# A helical minibinder against 3-methylmercaptopropionyl-CoA ligase

Let's begin with a tryptophan. It sits on a strand of our target, bacterial 3-methylmercaptopropionyl-CoA ligase, between a lysine and an isoleucine. The site also takes in a pair of loop glycines, the strand that follows them, and a proline and phenylalanine on a helix. Facing it is a minibinder of 94 residues. Every structure and outcome here is computed, and none has been tested by experiment.

Here is the target: MDEAGYITVVDRMKDVIKTGGTIVASREVEEALFTHPAVSEVAVIGLPDPKWIEAVTAVVVLRPDHAADEATLIAHARGQLAPFKLPKRIIFRTDLPRNTAGKLLKRELRSEYAG

And here is the starting binder: SLERQIRAQKRKMKKLRDPYWAKMSRLQKEEIRLYREREAARGRDARTYRRSRRELKRVQREFDRTFYDWDRKWDKLYVKLKALERALRRERGQ

Folding the sequences together gives this model.
Amino acid sequence: MDEAGYITVVDRMKDVIKTGGTIVASREVEEALFTHPAVSEVAVIGLPDPKWIEAVTAVVVLRPDHAADEATLIAHARGQLAPFKLPKRIIFRTDLPRNTAGKLLKRELRSEYAG
Amino acid sequence: SLERQIRAQKRKMKKLRDPYWAKMSRLQKEEIRLYREREAARGRDARTYRRSRRELKRVQREFDRTFYDWDRKWDKLYVKLKALERALRRERGQ
């Protein structure tokens, strides 16, 4: 039995988005989007939303010389994720905010796009 | 008044939302349990594996149906709420 391994993956839901009365692990959405060949970096966050409380939102950096739009990335994720987990919005940037140790600063993304 | 209508609309939307969100929460817990059961049976108990797989698919379909039904109904009520809010802003000269 691989219960310890599977439970560990499920228990990594410490970075969760509470959306539509359920919980979505941001890492699950990040991994689905990251499998697209155009995606260089991805950060998935919850942003305030009157319908969802928190809307699943992906912030994506594309690889150089690659192109993908929101519809393409959502379609790519649709084969891997239940519909309620799909990003409600994809934001494209040239980089993601990180501290000097290289840690992704999701709080800054939430602050920048909350509103 | 428009204010009373807005409050009534918000109450209606909450009454719609609460049972759907409760059902989705229950189904998500069941999905996790069935997923664990299926994986524990994989390669060890074919009967349990097939049964849990069938039940997992049933629960996932029920969740998706509940989700889409909520999404559609909520959007209709939200459109009406926004229309009432626009009317109130016009009444107040805003």
């Amino acid at each position: 039995m691989d219960e310890a391994g599977y439970i560990t993956v499920v228990d990594r839901m410490k970075d969760v988005i509470k959306t539509g009365g359920t919980i979505v692990a941001s890492r699950e959405v990040e991994e689905a989007l990251f499998t697209h060949p155009a995606v260089s970096e991805v950060a998935v966050i919850g942003l305030p939303d009157p319908k969802w409380i928190e809307a699943v939102t992906a912030v994506v950096v594309l690889r150089p010389d690659h192109a993908a739009d929101e519809a393409t990335l959502i379609a790519h994720a649709r084969g891997q994720l239940a519909p309620f987990k799909l990003p409600k919005r994809i934001i494209f940037r040239t980089d993601l905010p990180r501290n000097t140790a290289g840690k992704l600063l999701k709080r800054e993304l939430r602050s920048e796009y909350a509103g | 008044s428009l204010e009373r209508q807005i409050r009534a609309q918000k109450r209606k939307m909450k009454k719609l939302r609460d049972p759907y969100w409760a059902k989705m929460s229950r189904l998500q817990k069941e999905e996790i349990r069935l997923y664990r059961e299926r994986e524990a049976a994989r390669g060890r108990d074919a009967r349990t594996y097939r049964r849990s797989r069938r039940e997992l698919k049933r629960v996932q379909r029920e969740f998706d149906r509940t989700f889409y039904d909520w999404d559609r109904k909520w959007d209709k009520l939200y459109v009406k709420l926004k229309a009432l809010e626009r009317a109130l802003r016009r009444e107040r000269g805003q």

Our tryptophan is the target's Trp52. The binder's first helix lies against target Gly20 through Ile23 and reaches Ile53, while its second runs past Pro83, Phe84, Trp52 and Lys51. Each variant makes one swap in the best design so far, which we'll call the template, and is compared with it.

## The second helix, from Lys51 to Phe84

The first swap is W74F, and predicted binding is weaker. The binder's Trp74 rests against Lys51 in a target loop, whereas the phenylalanine variant cannot be placed on the target with confidence. The broader ring may cover the lysine's hydrocarbon stem better, though we have no reliable new contacts to check that against. Trp74 stays.

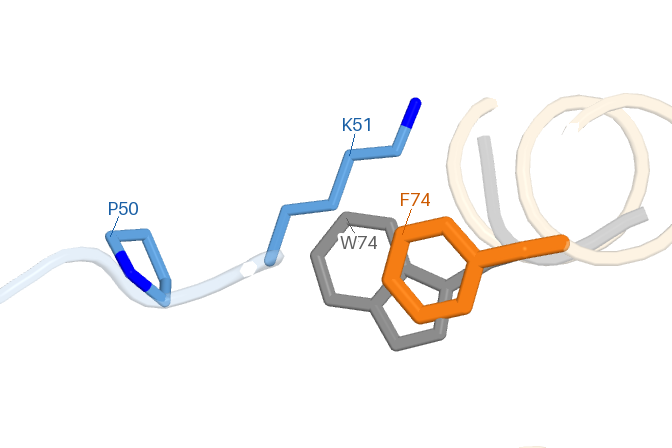
The W74F swap, with the old side chain in gray, the new one in orange, and target Pro50 and Lys51 in blue. Each close-up shows one of several predicted models, with close polar atoms joined by dashes; the description keeps to bonds found in a majority of the models.

With F63M, predicted affinity is far higher. The binder's Phe63 touches target Thr22 and Phe84, and methionine keeps only Phe84. On the first helix, however, binder Tyr20 now meets target Gly20, and binder Met24 reaches Phe84. A flexible chain in place of a rigid ring plausibly lets both helices settle against the target. This variant becomes the template.

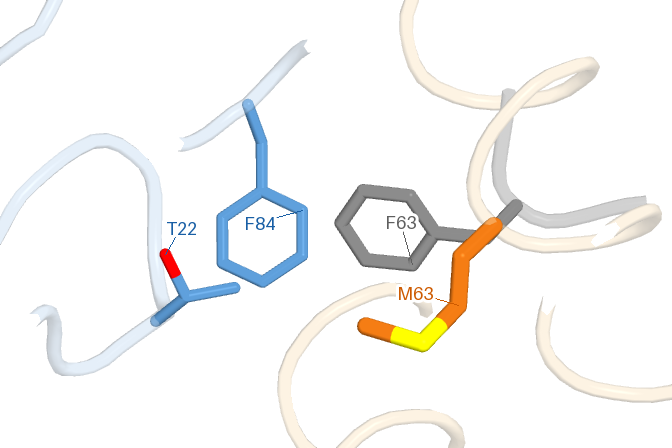
The F63M swap beside target Thr22 and Phe84.

One turn along the helix, F67Q is predicted to bind far worse. The binder's Phe67 lies among target Trp52, Pro83 and Phe84. Glutamine still reaches the aromatic residues but loses Pro83, as does binder Tyr68, while binder Asp71 gains contact with Trp52. A polar amide is probably a poor substitute for a ring in such nonpolar surroundings, and we keep Phe67.

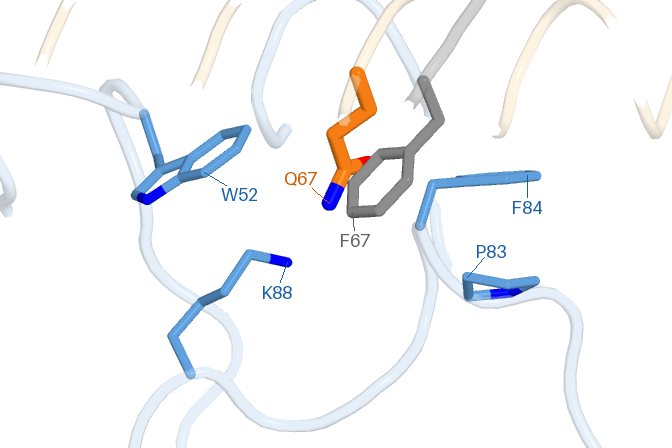
The F67Q swap among target Trp52, Pro83, Phe84 and Lys88.

## The first helix at Thr22

Next comes M24G, and the predicted effect is negative. The binder's Met24 spans target Thr22 and Phe84, while glycine only grazes target Gly21 and Thr22. Binder Gln28 gains a contact with target Ile23, apparently too little to compensate. Removing the side chain likely leaves a gap, and glycine may also loosen the helix. The template keeps Met24.

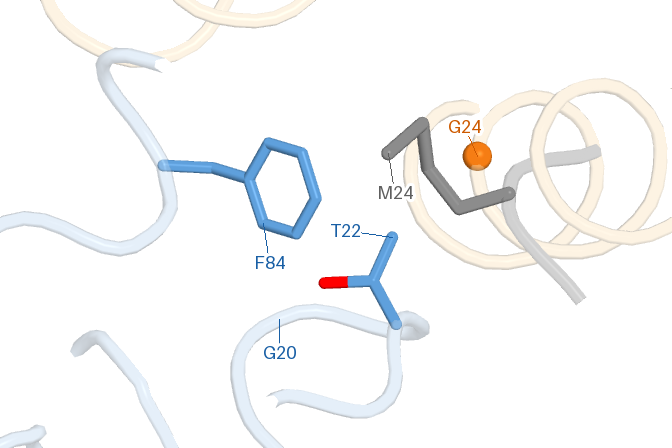
The M24G swap with target Gly20, Thr22 and Phe84.

## Around Lys51 and Trp52

Back on the second helix, W70Y gives stronger predicted binding. The binder's Trp70 leans on target Trp52. Tyrosine preserves that contact and adds a hydrogen bond to the backbone of target Lys51.

The binder also shifts position. Its Phe67 reaches target Lys88 and its Asp71 settles against Lys51 and Trp52, while its Tyr35 leaves target Ile7. A smaller ring with a hydroxyl seems to suit a spot where an aromatic side chain adjoins available backbone, though the shift may contribute too. We carry Tyr70 forward along with Met63.

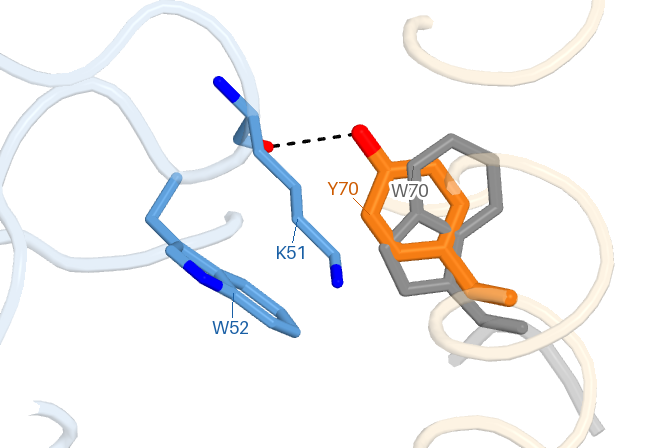
The W70Y swap next to target Lys51 and Trp52.

Next door, D71E lowers predicted affinity. The binder's Asp71 forms a salt bridge with target Lys51 and sits closely against both that lysine and Trp52. Glutamate carries the same charge, yet it loses the bridge and only brushes those residues. Its extra methylene presumably puts the carboxylate out of position, so the template retains aspartate.

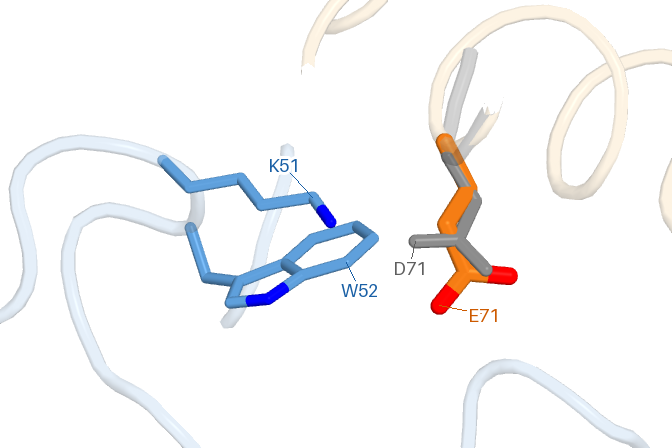
The D71E swap near target Lys51 and Trp52, with the old binder laid onto the new pose.

## Along the first helix

The A40E variant is predicted to bind about as well as the template. Neither alanine nor glutamate at this binder position makes lasting contact with the target, so the added charge has no evident partner there. Binder Asp71 loses its close fit against target Lys51 without apparent cost. The swap is not kept.

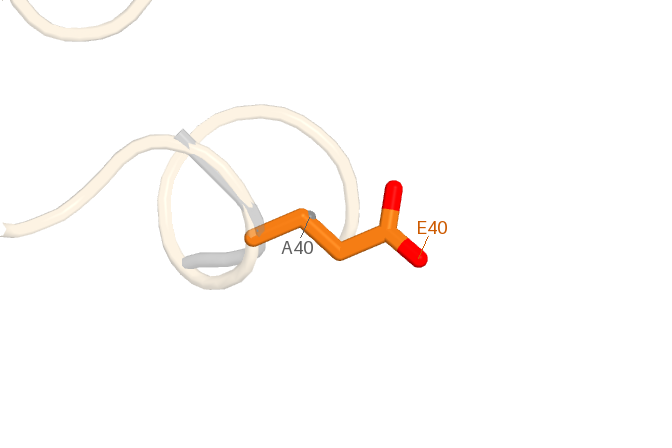
The A40E swap, with the old binder laid onto the new pose and no target residue near enough to draw.

With Y20G, predicted affinity is essentially unchanged. The binder's Tyr20 touches target Gly20 and Trp52, and glycine holds on to neither. Meanwhile, binder Trp21 picks up a contact with Trp52, which may make up the difference. So a residue can sit in the interface and still be dispensable in the prediction. The template keeps Tyr20.

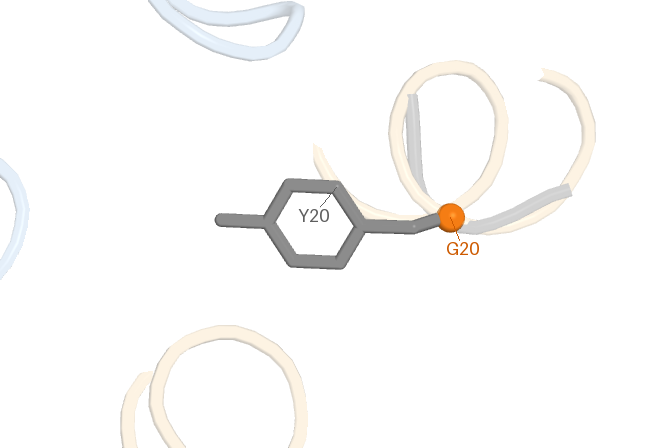
The Y20G swap, with the old binder overlaid on the new pose and no target residue in drawing range.

Near the start of that helix, A8R has a neutral predicted effect. The binder's Ala8 has no consistent partner on the target, and even the long arginine finds none. Again binder Asp71 eases away from target Lys51, a distant change with no clear explanation in the contacts. We stay with alanine.

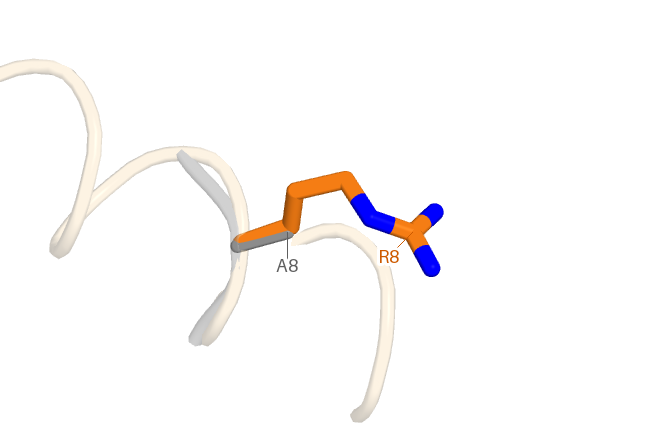
The A8R swap, with the old binder laid onto the new pose and no target residue close enough to show.

## Facing the Pro83 helix

Now take D64W, for which predicted binding is far weaker. The binder's Asp64 lies against target Pro83, and tryptophan touches both Ala82 and Pro83. Binder Arg17 also gains a hydrogen bond to the backbone of target Pro50. But binder Phe67 loses target Lys88, and binder Asp71 no longer nestles against Lys51. The bulky ring may disturb the seating of the second helix, although the contacts alone don't explain so large a drop. Asp64 remains.

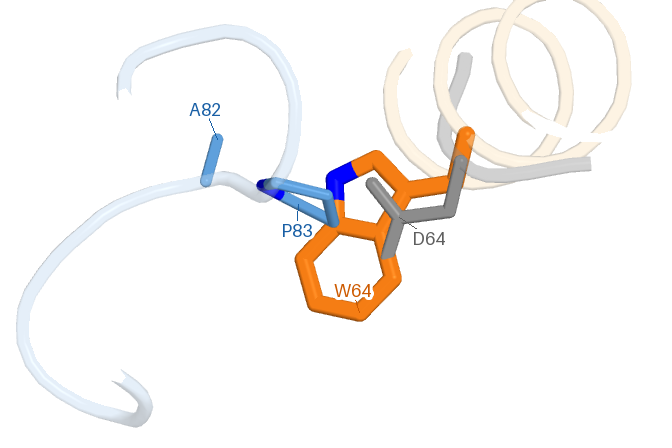
The D64W swap beside target Ala82 and Pro83.

For F67D, predicted affinity is far lower. In this template, the binder's Phe67 contacts target Trp52, Pro83, Phe84 and Lys88. With aspartate, no trustworthy arrangement of the complex emerges. A short, charged side chain probably cannot fill this largely nonpolar space, even with a lysine nearby, which agrees with what we saw for glutamine. We keep the ring.

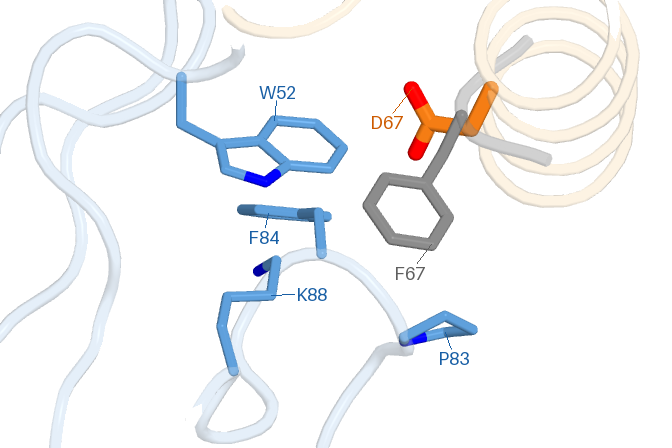
The F67D variant laid onto the earlier design's pose, with target Trp52, Pro83, Phe84 and Lys88.

## The first helix and the glycine loop

The S25Q swap leaves predicted binding about where it was. The binder's Ser25 only skims target Gly21, and the longer glutamine does no more. Binder Asp71 loses its snug contact with target Lys51 and Trp52, with little evident consequence. Position 25 appears to lie at the rim of the interface, and serine stays.

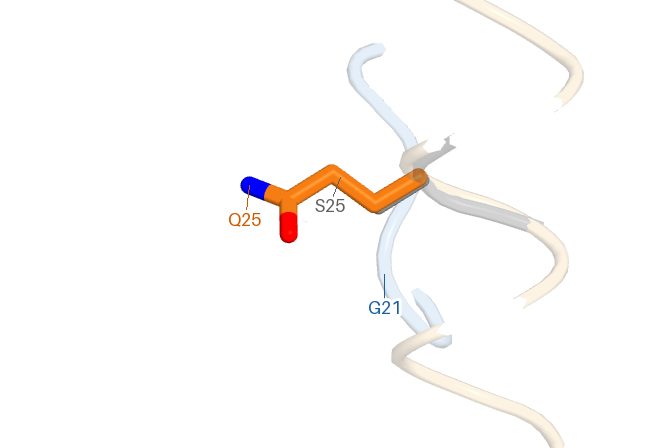
The S25Q swap near target Gly21, with the old binder laid onto the new pose.

For A41S, the predicted effect is negligible. Neither the binder's alanine nor the serine replacing it engages the target steadily, which likely explains why an added hydroxyl matters so little. The close fit of binder Asp71 against target Lys51 drops out here as well. The template is unchanged.

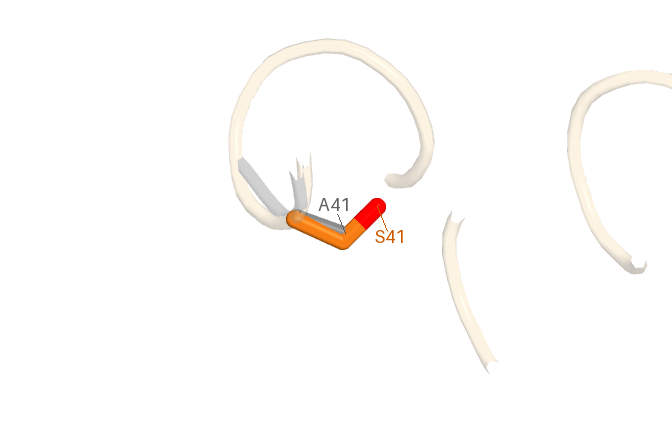
The A41S swap, with the old binder overlaid on the new pose and no target residue near enough to draw.

The M24T variant is predicted to bind worse. Binder Thr24 makes a hydrogen bond to the backbone of target Gly20, but gives up methionine's contacts with Thr22 and Phe84, and binder Asp71 sits less closely on Lys51. Taken with the glycine variant, this suggests that position 24 needs nonpolar reach, which a new hydrogen bond does not replace. Met24 stays.

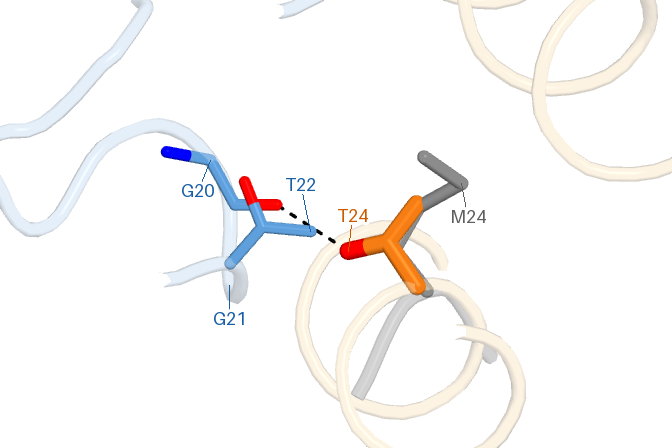
The M24T swap with target Gly20, Gly21 and Thr22, the old binder laid onto the new pose.

With W21I, the predicted effect is positive. The binder's Trp21 lies against target Gly20, Gly21 and Ile53, and isoleucine touches the same residues. What changes is nearby: binder Arg17 now hydrogen bonds to the backbone of target Pro50 and rests on Ile53, although binder Asp71 loses some contact with Lys51. The compact side chain may let this end of the helix approach more closely. Ile21 joins the template.

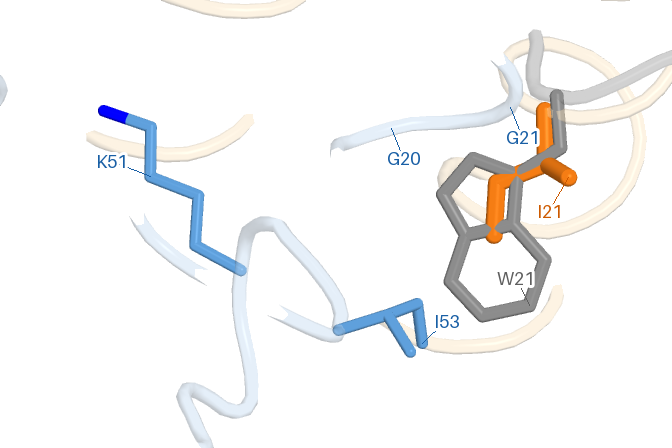
The W21I swap among target Gly20, Gly21, Lys51 and Ile53.

## The second helix over Pro83

Predicted affinity holds about level with Y68L. The binder's Tyr68 touches target Pro83, while leucine makes no persistent contact with the target. That tyrosine contact seems to contribute little, perhaps because binder Asp64 and Phe67 also cover the proline. We leave Tyr68 in place.

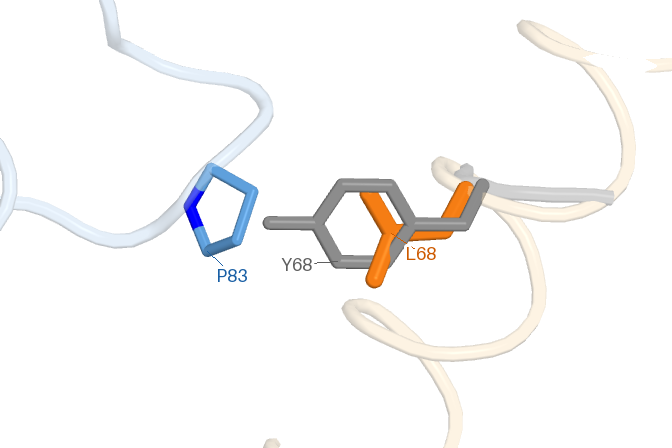
The Y68L swap beside target Pro83.

The D64N variant is predicted to bind much like the template. Binder Asn64 rests on target Pro83 just as aspartate does, with nearly the same shape and no charge. Set beside the tryptophan variant, this suggests that size matters more here than charge. The template retains Asp64.

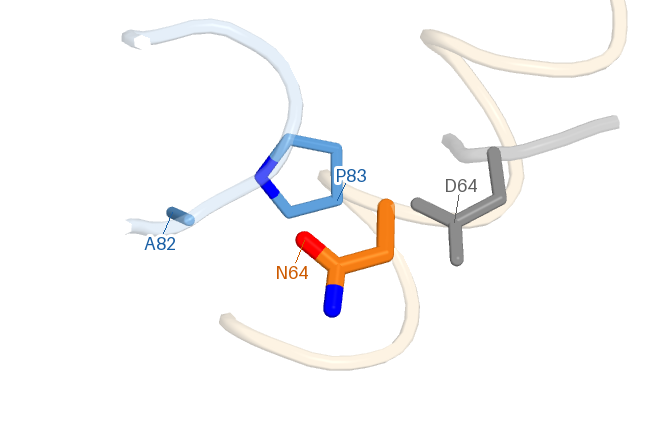
The D64N swap with target Ala82 and Pro83.

With F67Y, predicted binding is about the same. Binder Tyr67 keeps phenylalanine's contacts with target Trp52, Pro83, Phe84 and Lys88. Recall glutamine and aspartate at this position: the aromatic ring appears to be what counts, and an added hydroxyl is tolerated without clear benefit. Phe67 stays.

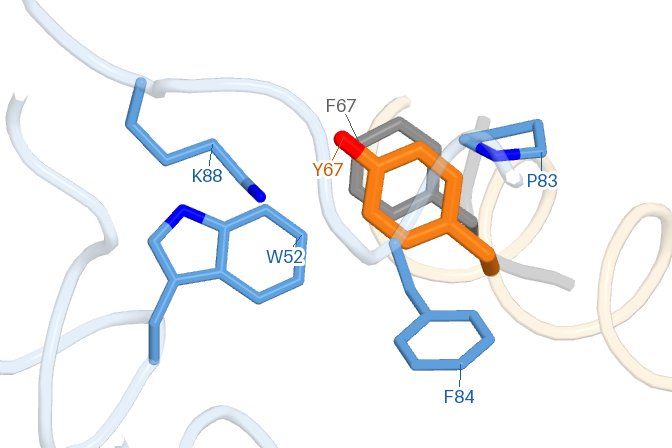
The F67Y swap among target Trp52, Pro83, Phe84 and Lys88.

## The whole interface

The best design overall carries F63M, W70Y and W21I. It is predicted to bind far better than the starting binder, and its interface is modelled with confidence.

Here is its sequence: SLERQIRAQKRKMKKLRDPYIAKMSRLQKEEIRLYREREAARGRDARTYRRSRRELKRVQREMDRTFYDYDRKWDKLYVKLKALERALRRERGQ

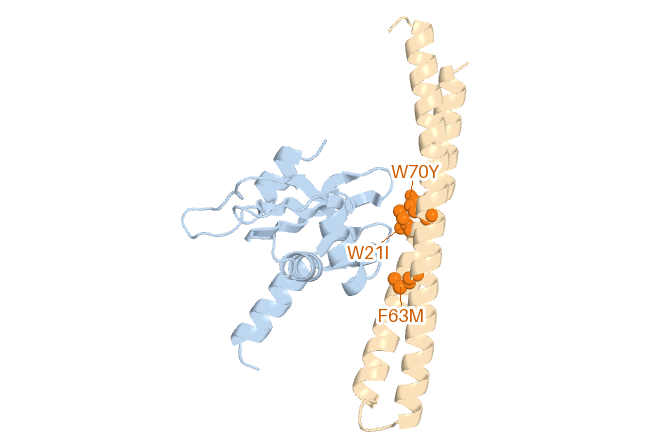
The final complex, with the target in pale blue, the binder in pale orange, and side chains that differ from the start as orange spheres.

So what does this target want from a binder? At the centre, the predictions favor an aromatic ring at binder position 67, either phenylalanine or tyrosine, set among target Trp52, Pro83, Phe84 and Lys88. They favor flexible, nonpolar methionines at binder positions 24 and 63 against target Phe84, and a compact isoleucine at 21 over the glycine loop and Ile53.

Around target Lys51, they favor binder Tyr70 with its backbone hydrogen bond, the short Asp71 with its salt bridge, and the broad ring of Trp74. Binder Asp75 also pairs with that lysine, and binder Arg17 and Gln28 hydrogen bond to the target's backbone, though no swap tests these residues. The swaps tried at binder positions 8, 20, 25, 40, 41 and 68 make little predicted difference.

As for what to avoid in the binder, the predictions argue against trading the ring at 67 for a polar chain, shortening 24, lengthening the acid at 71 or shrinking the ring at 74. They also argue against bulk where a smaller residue fits: phenylalanine at 63, tryptophan at 21 or 70, and tryptophan at 64, where aspartate or asparagine is enough.